A binder for this site on the Bacillota methylated-DNA--protein-cysteine methyltransferase, a DNA repair enzyme, faces a mixed chemical problem. The largely helical surface sets positively charged arginines and polar amides beside methionine and aromatic side chains, so charge, hydrogen bonding and nonpolar packing must be reconciled in a small area.

Target sequence: MNKTFYYETKIGKIGITEDGKAITNIYFGESPSKDINLIETPLLKEAYKQLQEYFHGKRKTFQLPLAPKGTDFQQKVWEALRKIPYGSTCSYKDVAIKIGNINACRAVGMANNRNPIPIIIPCHRVIGTNGKLVGYGGGLKIKEMLLKIENKD

The starting binder, an 82-residue miniprotein: QYLKLSAEELYDQLKEEYPEGLSDSEEEREAIIDFFKGDGGLLKLPVDEIRENFKMFAEFGFSKEEVKKLIEAFDKVVEENQ

Here is the predicted structure of the unmutated complex.
Amino acid sequence: MNKTFYYETKIGKIGITEDGKAITNIYFGESPSKDINLIETPLLKEAYKQLQEYFHGKRKTFQLPLAPKGTDFQQKVWEALRKIPYGSTCSYKDVAIKIGNINACRAVGMANNRNPIPIIIPCHRVIGTNGKLVGYGGGLKIKEMLLKIENKD
Amino acid sequence: QYLKLSAEELYDQLKEEYPEGLSDSEEEREAIIDFFKGDGGLLKLPVDEIRENFKMFAEFGFSKEEVKKLIEAFDKVVEENQ
């Protein structure tokens, strides 16, 4: 029973999907899925409200139920991402250490890229081992914009 | 030009071509295979587009040299399977 709605934001058009209980996806642009039930629910409206507050610098944390789908390893990575504070960044190695598998650094990078709920699960807060911005599902431009929002004095 | 390999077969052949660059980690293997299977199936794309997607590995913590060698390994796998 997935329901999706699209919103215009300062970072462009986004889609938000929920499963009846929790947010499952955020898309930059249109969802790739063909089976879209296009309905704005109270949960999607609340998620959009919180995202707008975030984009305008009024919100640093999200209070939304999340149900990202993925492997056990992906779930461990995404849970570790949620613990990276607003305005902070860390490396893939830092995340690999936090999940207790220092040898999984590159697998962490791939799981970060597969994050189905960007922004709310803050994959944009992970940067490369040399401190450079690394790729992001919505493109480097969006990652830079999110980091600038969080790095305001 | 299209690659006629499964995600698992591609991984195995890349591992044969560049064994020192891919770890023995099952998590890494599963993540790479998952990357190949991605939404819409990365391997359903033309070879040149698949090749371009290997540049994303720099974003996953692979060094520039490792990405270059992975692309070279991919090119050899394509030659051996076309």

All structures and outcomes here are computed, not measured. Each candidate carries one or more replacements in the binder and is compared with its parent, the best design up to that point.

## Candidate 1: E27K/A58P

After E27K/A58P, the binder likely binds far more loosely. E27, in helix 2, lies against target F73 and hydrogen-bonds to target N101, while A58, in helix 3, makes no lasting contact. The candidate cannot be placed reliably. Lysine may suit this positive surface poorly and proline may distort the helix, but their effects are inseparable.

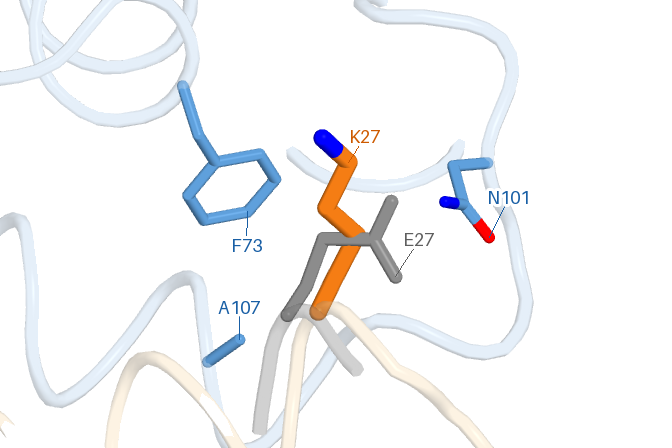
E27K near target F73, N101 and A107, with the old side chain gray, the new one orange and target residues blue. Here and below, any dashes link polar atoms that lie close in one sampled model; the text goes by what most predictions agree on, which may be fewer bonds.

## Candidate 2: F60M

The prediction for F60M is that binding deteriorates sharply. Loop residue F60 covers target G109, M110 and N113, and with methionine no dependable complex emerges. In this background, a flexible chain may be a poor substitute for the broad, rigid ring.

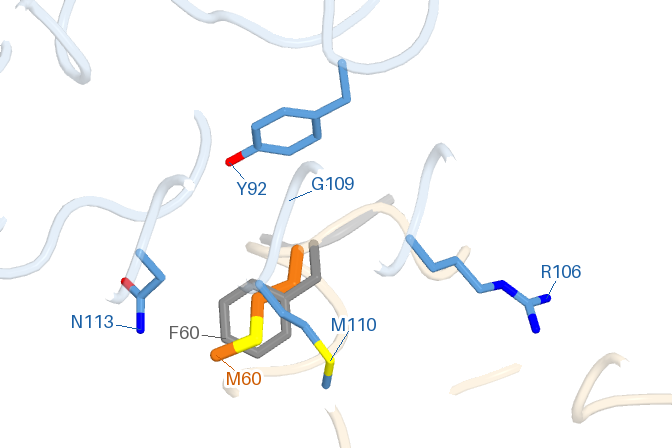
F60M with target Y92, R106, G109, M110 and N113.

## Candidate 3: I32F/E59K

With I32F/E59K, the binder is expected to bind less strongly. In helix 2, F32 only grazes target M110, against which isoleucine packs. In helix 3, K59 meets target V134, giving up glutamate's contact with G135 and backbone hydrogen bond to Y92. Binder E28 and F35 gain packing, but D34 loses its bonds to target R114 and F62 leaves M110, suggesting a shifted interface.

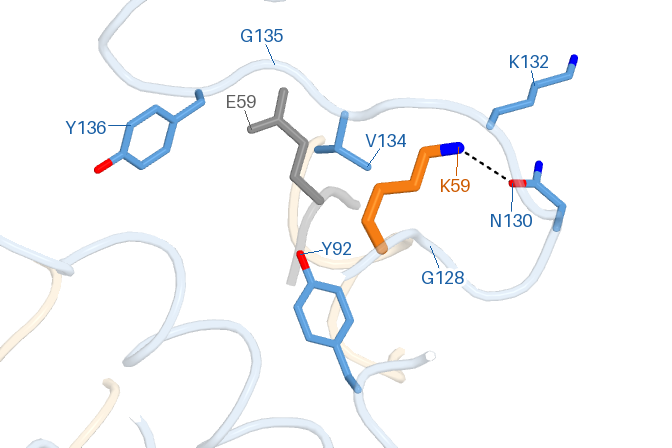
E59K amid target Y92, K132, V134 and G135.

## Candidate 4: S23Y/F35Q/F62L

S23Y/F35Q/F62L is likely a major setback. Binder S23 and F35 only brush target R106 and R114, respectively, whereas loop residue F62 rests on R106 and M110. The candidate's placement is uncertain. Removing two aromatic rings could weaken both the interface and the binder's core.

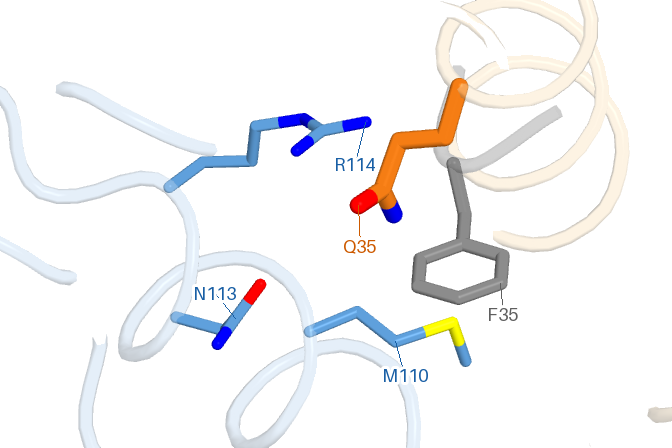
F35Q near target M110, N113 and R114, with the candidate laid onto the parent's pose.

## Candidate 5: S25D/E27D/F60M

For predicted binding, S25D/E27D/F60M is beneficial. Loop position 25, previously without a stable contact, now hydrogen-bonds to target N101 and packs against N103. D27 retains the contacts with target F73 and N101, and M60 those with G109, M110 and N113. Because F60M alone fares badly, the aspartates probably supply the gain or make methionine acceptable, perhaps by securing the N101 loop. All three replacements enter the new parent.

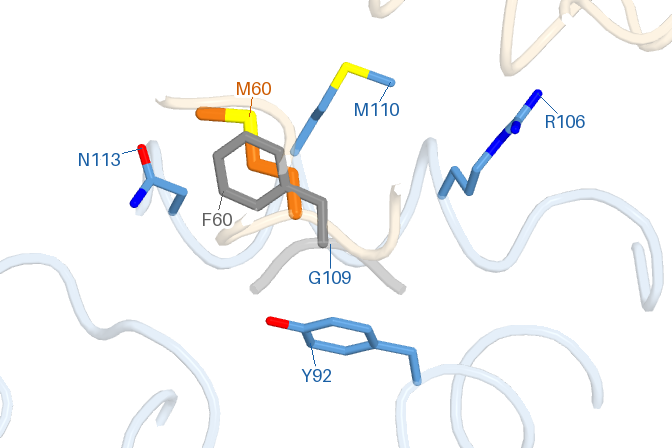
F60M beside target Y92, R106, G109, M110 and N113.

## Candidate 6: L22I/D27E/E28D

The calculation places L22I/D27E/E28D far below the parent. Loop residue L22 skims target R106, D27 meets F73 and N101, and E28, in helix 2, forms a salt bridge with R106. Charge is conserved, yet no reliable pose results. Reach may matter, since aspartate holds its carboxylate one methylene closer to the backbone.

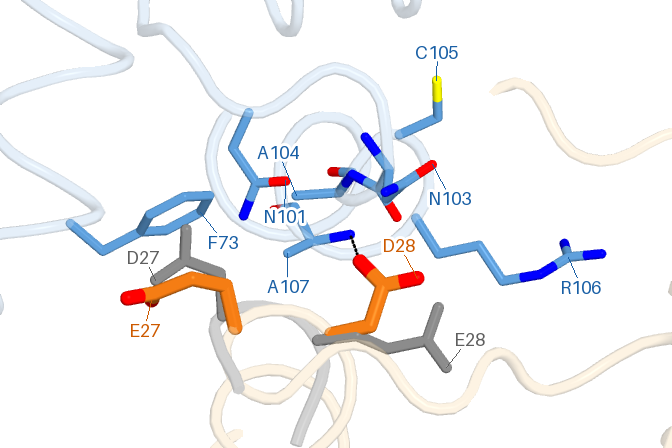
E28D and D27E near target F73, N101, R106 and A107.

## Candidate 7: G21S/E28L/E59K

After G21S/E28L/E59K, binding is likely much weaker. Loop position 21 keeps its backbone hydrogen bond to target R106, and K59 keeps the contacts with Y92 and G135. L28 packs against target R106 and A107 but cannot form the salt bridge, and binder D25 loses its bond to N101. New packing of binder F35 on target M110 apparently cannot compensate.

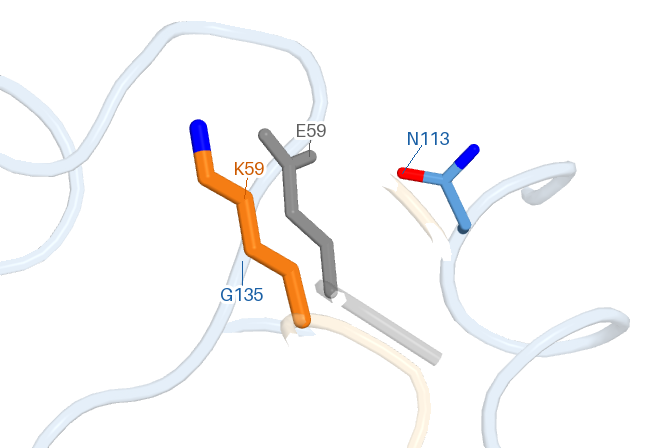
E59K with target N113 and G135.

## Candidate 8: D48E/F57L

For D48E/F57L, the modelled result is that binding improves. Both positions lie in helix 3. Residue 48 stays clear of the target, while L57 packs against target M110, which phenylalanine does not steadily reach. This nonpolar contact is the likelier cause, although it is not isolated. The pair is carried forward.

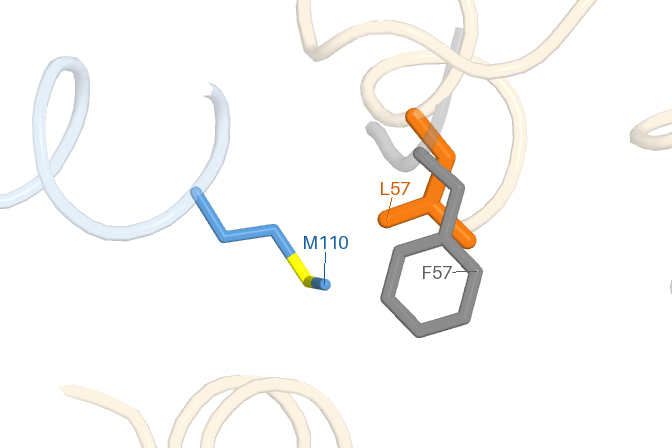
F57L beside target M110.

## Candidate 9: L22Q/D27N/E66K

Given L22Q/D27N/E66K, the binder should bind much less strongly by prediction. The replacements make residue 22 polar, neutralize the acid facing target N101, and reverse the charge of E66, a helix 4 salt-bridge partner of target R106. No trustworthy complex forms, plausibly in part because lysine repels that arginine.

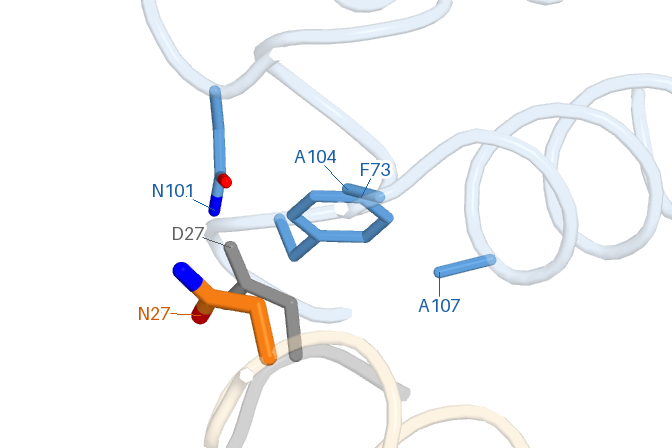
D27N near target F73, N101, A104 and A107.

## Candidate 10: D27N/F62L/E66V

D27N/F62L/E66V is likely a severe setback. Besides neutralizing D27, it removes the ring lying on target R106 and M110 and an acid paired with R106. The binder has no well-defined position, and the loss cannot be assigned to any one replacement.

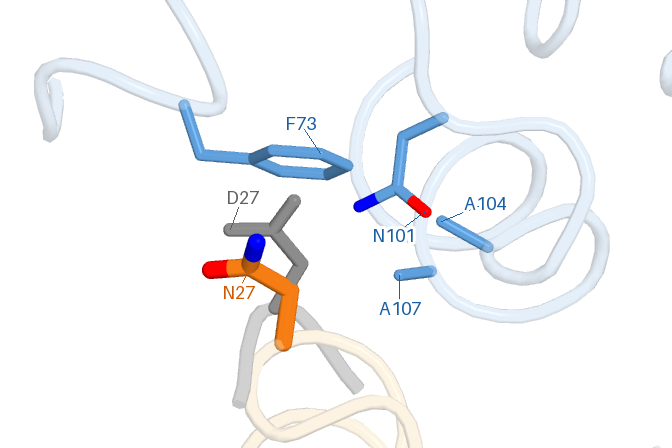
D27N with target F73, N101, A104 and A107.

## Candidate 11: V47P

As far as computed binding goes, V47P is neutral. Neither side chain makes a lasting target contact from this helix 3 position. Proline often disrupts helices but appears tolerated here. The parent is retained.

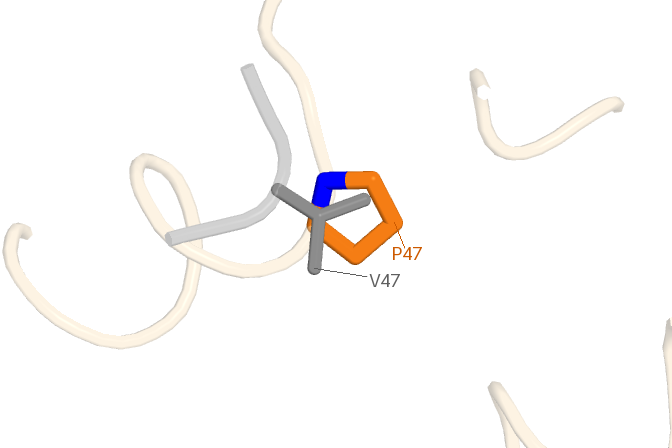
V47P, with no target residue close enough to be drawn.

## Candidate 12: A31V

Modelling ranks A31V well below the parent, by a large margin. The methyl group of A31, in helix 2, fits against target A107 and M110. Valine alone abolishes a reliable pose, suggesting too little room for a branched side chain, which also favors helices less.

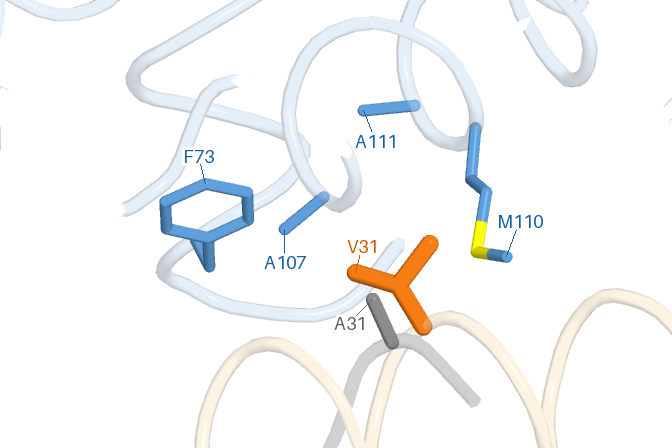
A31V among target F73, A107, M110 and A111.

## Candidate 13: A31W/M56K/M60Y

After A31W/M56K/M60Y, the binder likely binds far less tightly, and its placement is unresolved. Tryptophan probably crowds target A107 and M110, consistent with the valine result. However, tyrosine also changes the packing on target G109, M110 and N113, and lysine adds charge at a helix 3 position without steady target contact.

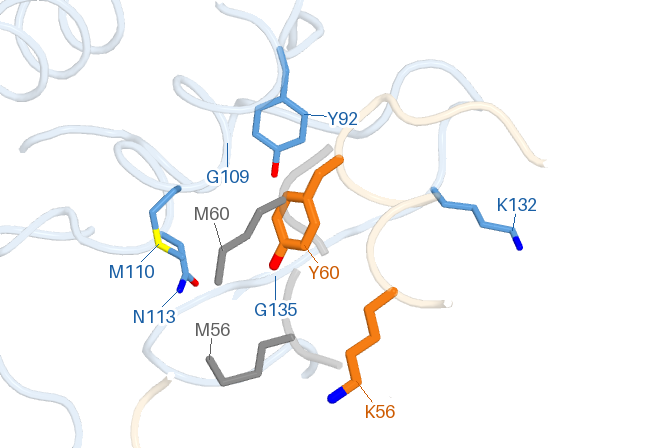
M60Y and M56K near target Y92, G109, M110, N113 and K132.

## Candidate 14: M56L/M60R

The prediction for M56L/M60R is that binding deteriorates. Residue 56 remains off the interface. R60 preserves methionine's packing and adds a hydrogen bond to target N113, while binder D39 gains a salt bridge with target R114. These contacts do not explain the decline, although burying a positive charge could be costly.

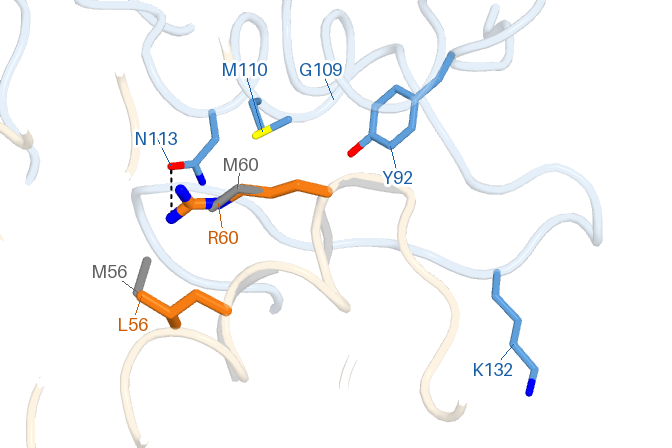
M60R and M56L with target Y92, G109, M110, N113 and K132.

## Candidate 15: E28H/D34Q/E66S

With E28H/D34Q/E66S, the binder is expected to bind far less strongly. In the parent, E28 and E66 pair with target R106, and D34, in helix 2, bonds to target Q74 and R114. The replacements can hydrogen-bond but carry no negative charge, which may explain why no credible pose remains.

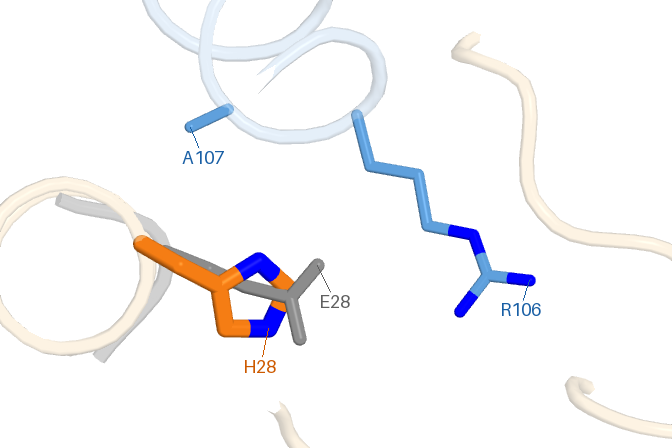
E28H beside target R106 and A107.

## Candidate 16: I32L

I32L is likely an improvement. Leucine packs against target M110 as isoleucine does, and binder loop residue D39 gains a salt bridge with target R114. Moving the branch away from the backbone may let helix 2 settle better. The new bridge is an uncertain explanation, since it also appears with M56L/M60R. I32L is carried forward.

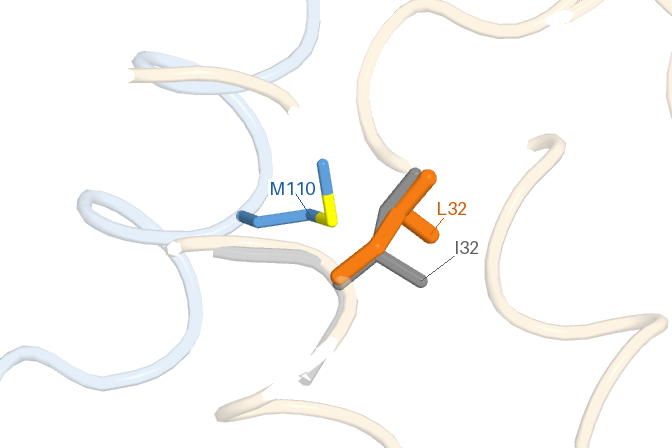
I32L against target M110.

## Candidate 17: E28K/M56R

For predicted binding, E28K/M56R is strongly detrimental. Lysine replaces an acid paired with target R106, and arginine adds further positive charge at a position lacking stable target contact. The complex is poorly defined, as might follow from repulsion at R106.

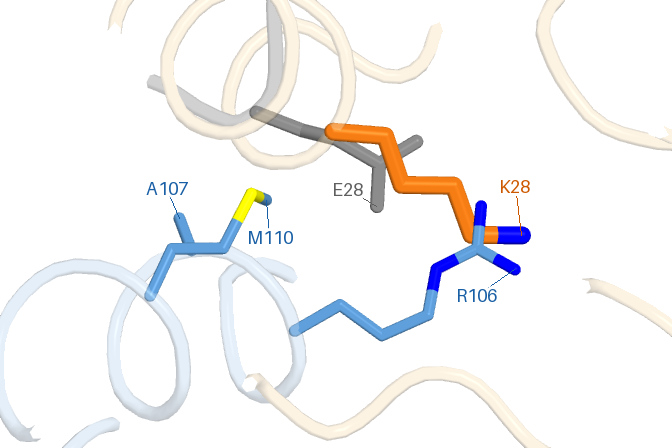
E28K near target R106, A107 and M110, with the candidate laid onto the parent's pose.

## Candidate 18: D25E/L57E/E59D

The calculation puts D25E/L57E/E59D far below the parent. It lengthens the acid at target N101 and N103, charges a nonpolar partner of M110, and shortens the residue with a backbone hydrogen bond to Y92. No dependable pose emerges. A carboxylate against methionine is a plausible liability, though not tested alone.

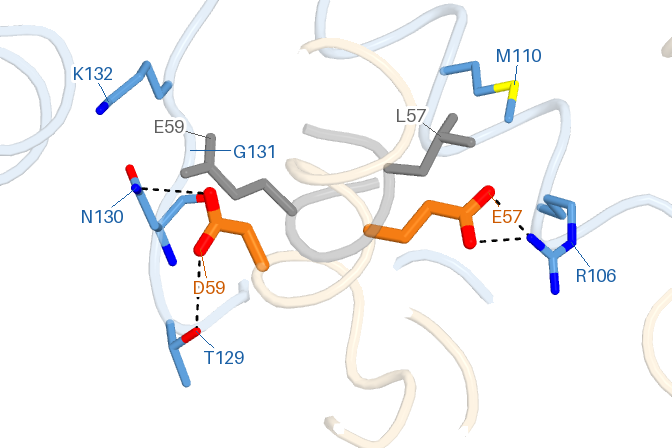
E59D and L57E near target R106, M110, N130 and K132.

## The resulting design

The best design carries S25D/E27D/I32L/D48E/F57L/F60M. It has a confidently modelled interface and is predicted to bind far better than the starting binder.

Final sequence: QYLKLSAEELYDQLKEEYPEGLSDDEDEREALIDFFKGDGGLLKLPVEEIRENFKMLAEMGFSKEEVKKLIEAFDKVVEENQ

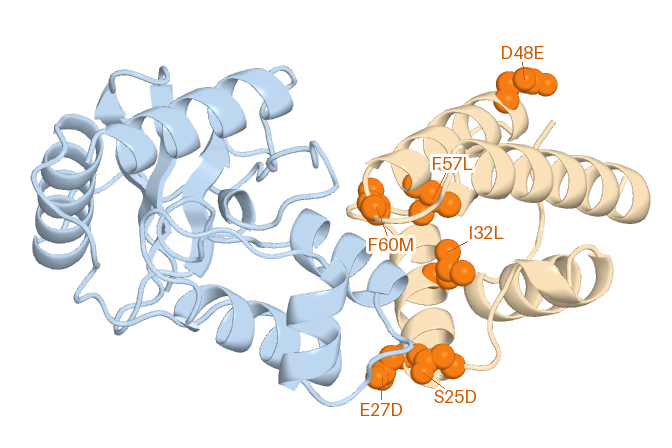
The final complex, with the target pale blue, the binder pale orange and side chains that differ from the start as orange spheres.

The predictions favor a nonpolar patch around target M110, built from binder A31, L32, L57, M60 and F62. Single replacements support a small residue at 31 and leucine over isoleucine at 32. Methionine at 60 is favored only in company with D25 and D27, which hydrogen-bond to target N101.

Around this patch, the predictions favor acids: binder E28 and E66 at target R106, and D34 and D39 at target R114, with backbone hydrogen bonds joining binder G21 to R106 and E59 to Y92. Every candidate that alters E28, F62 or E66 fares much worse, although always alongside other replacements. The changes to avoid, on these predictions, are added positive charge, loss of the arginines' acidic partners, bulk at position 31 and charge within the patch that covers M110.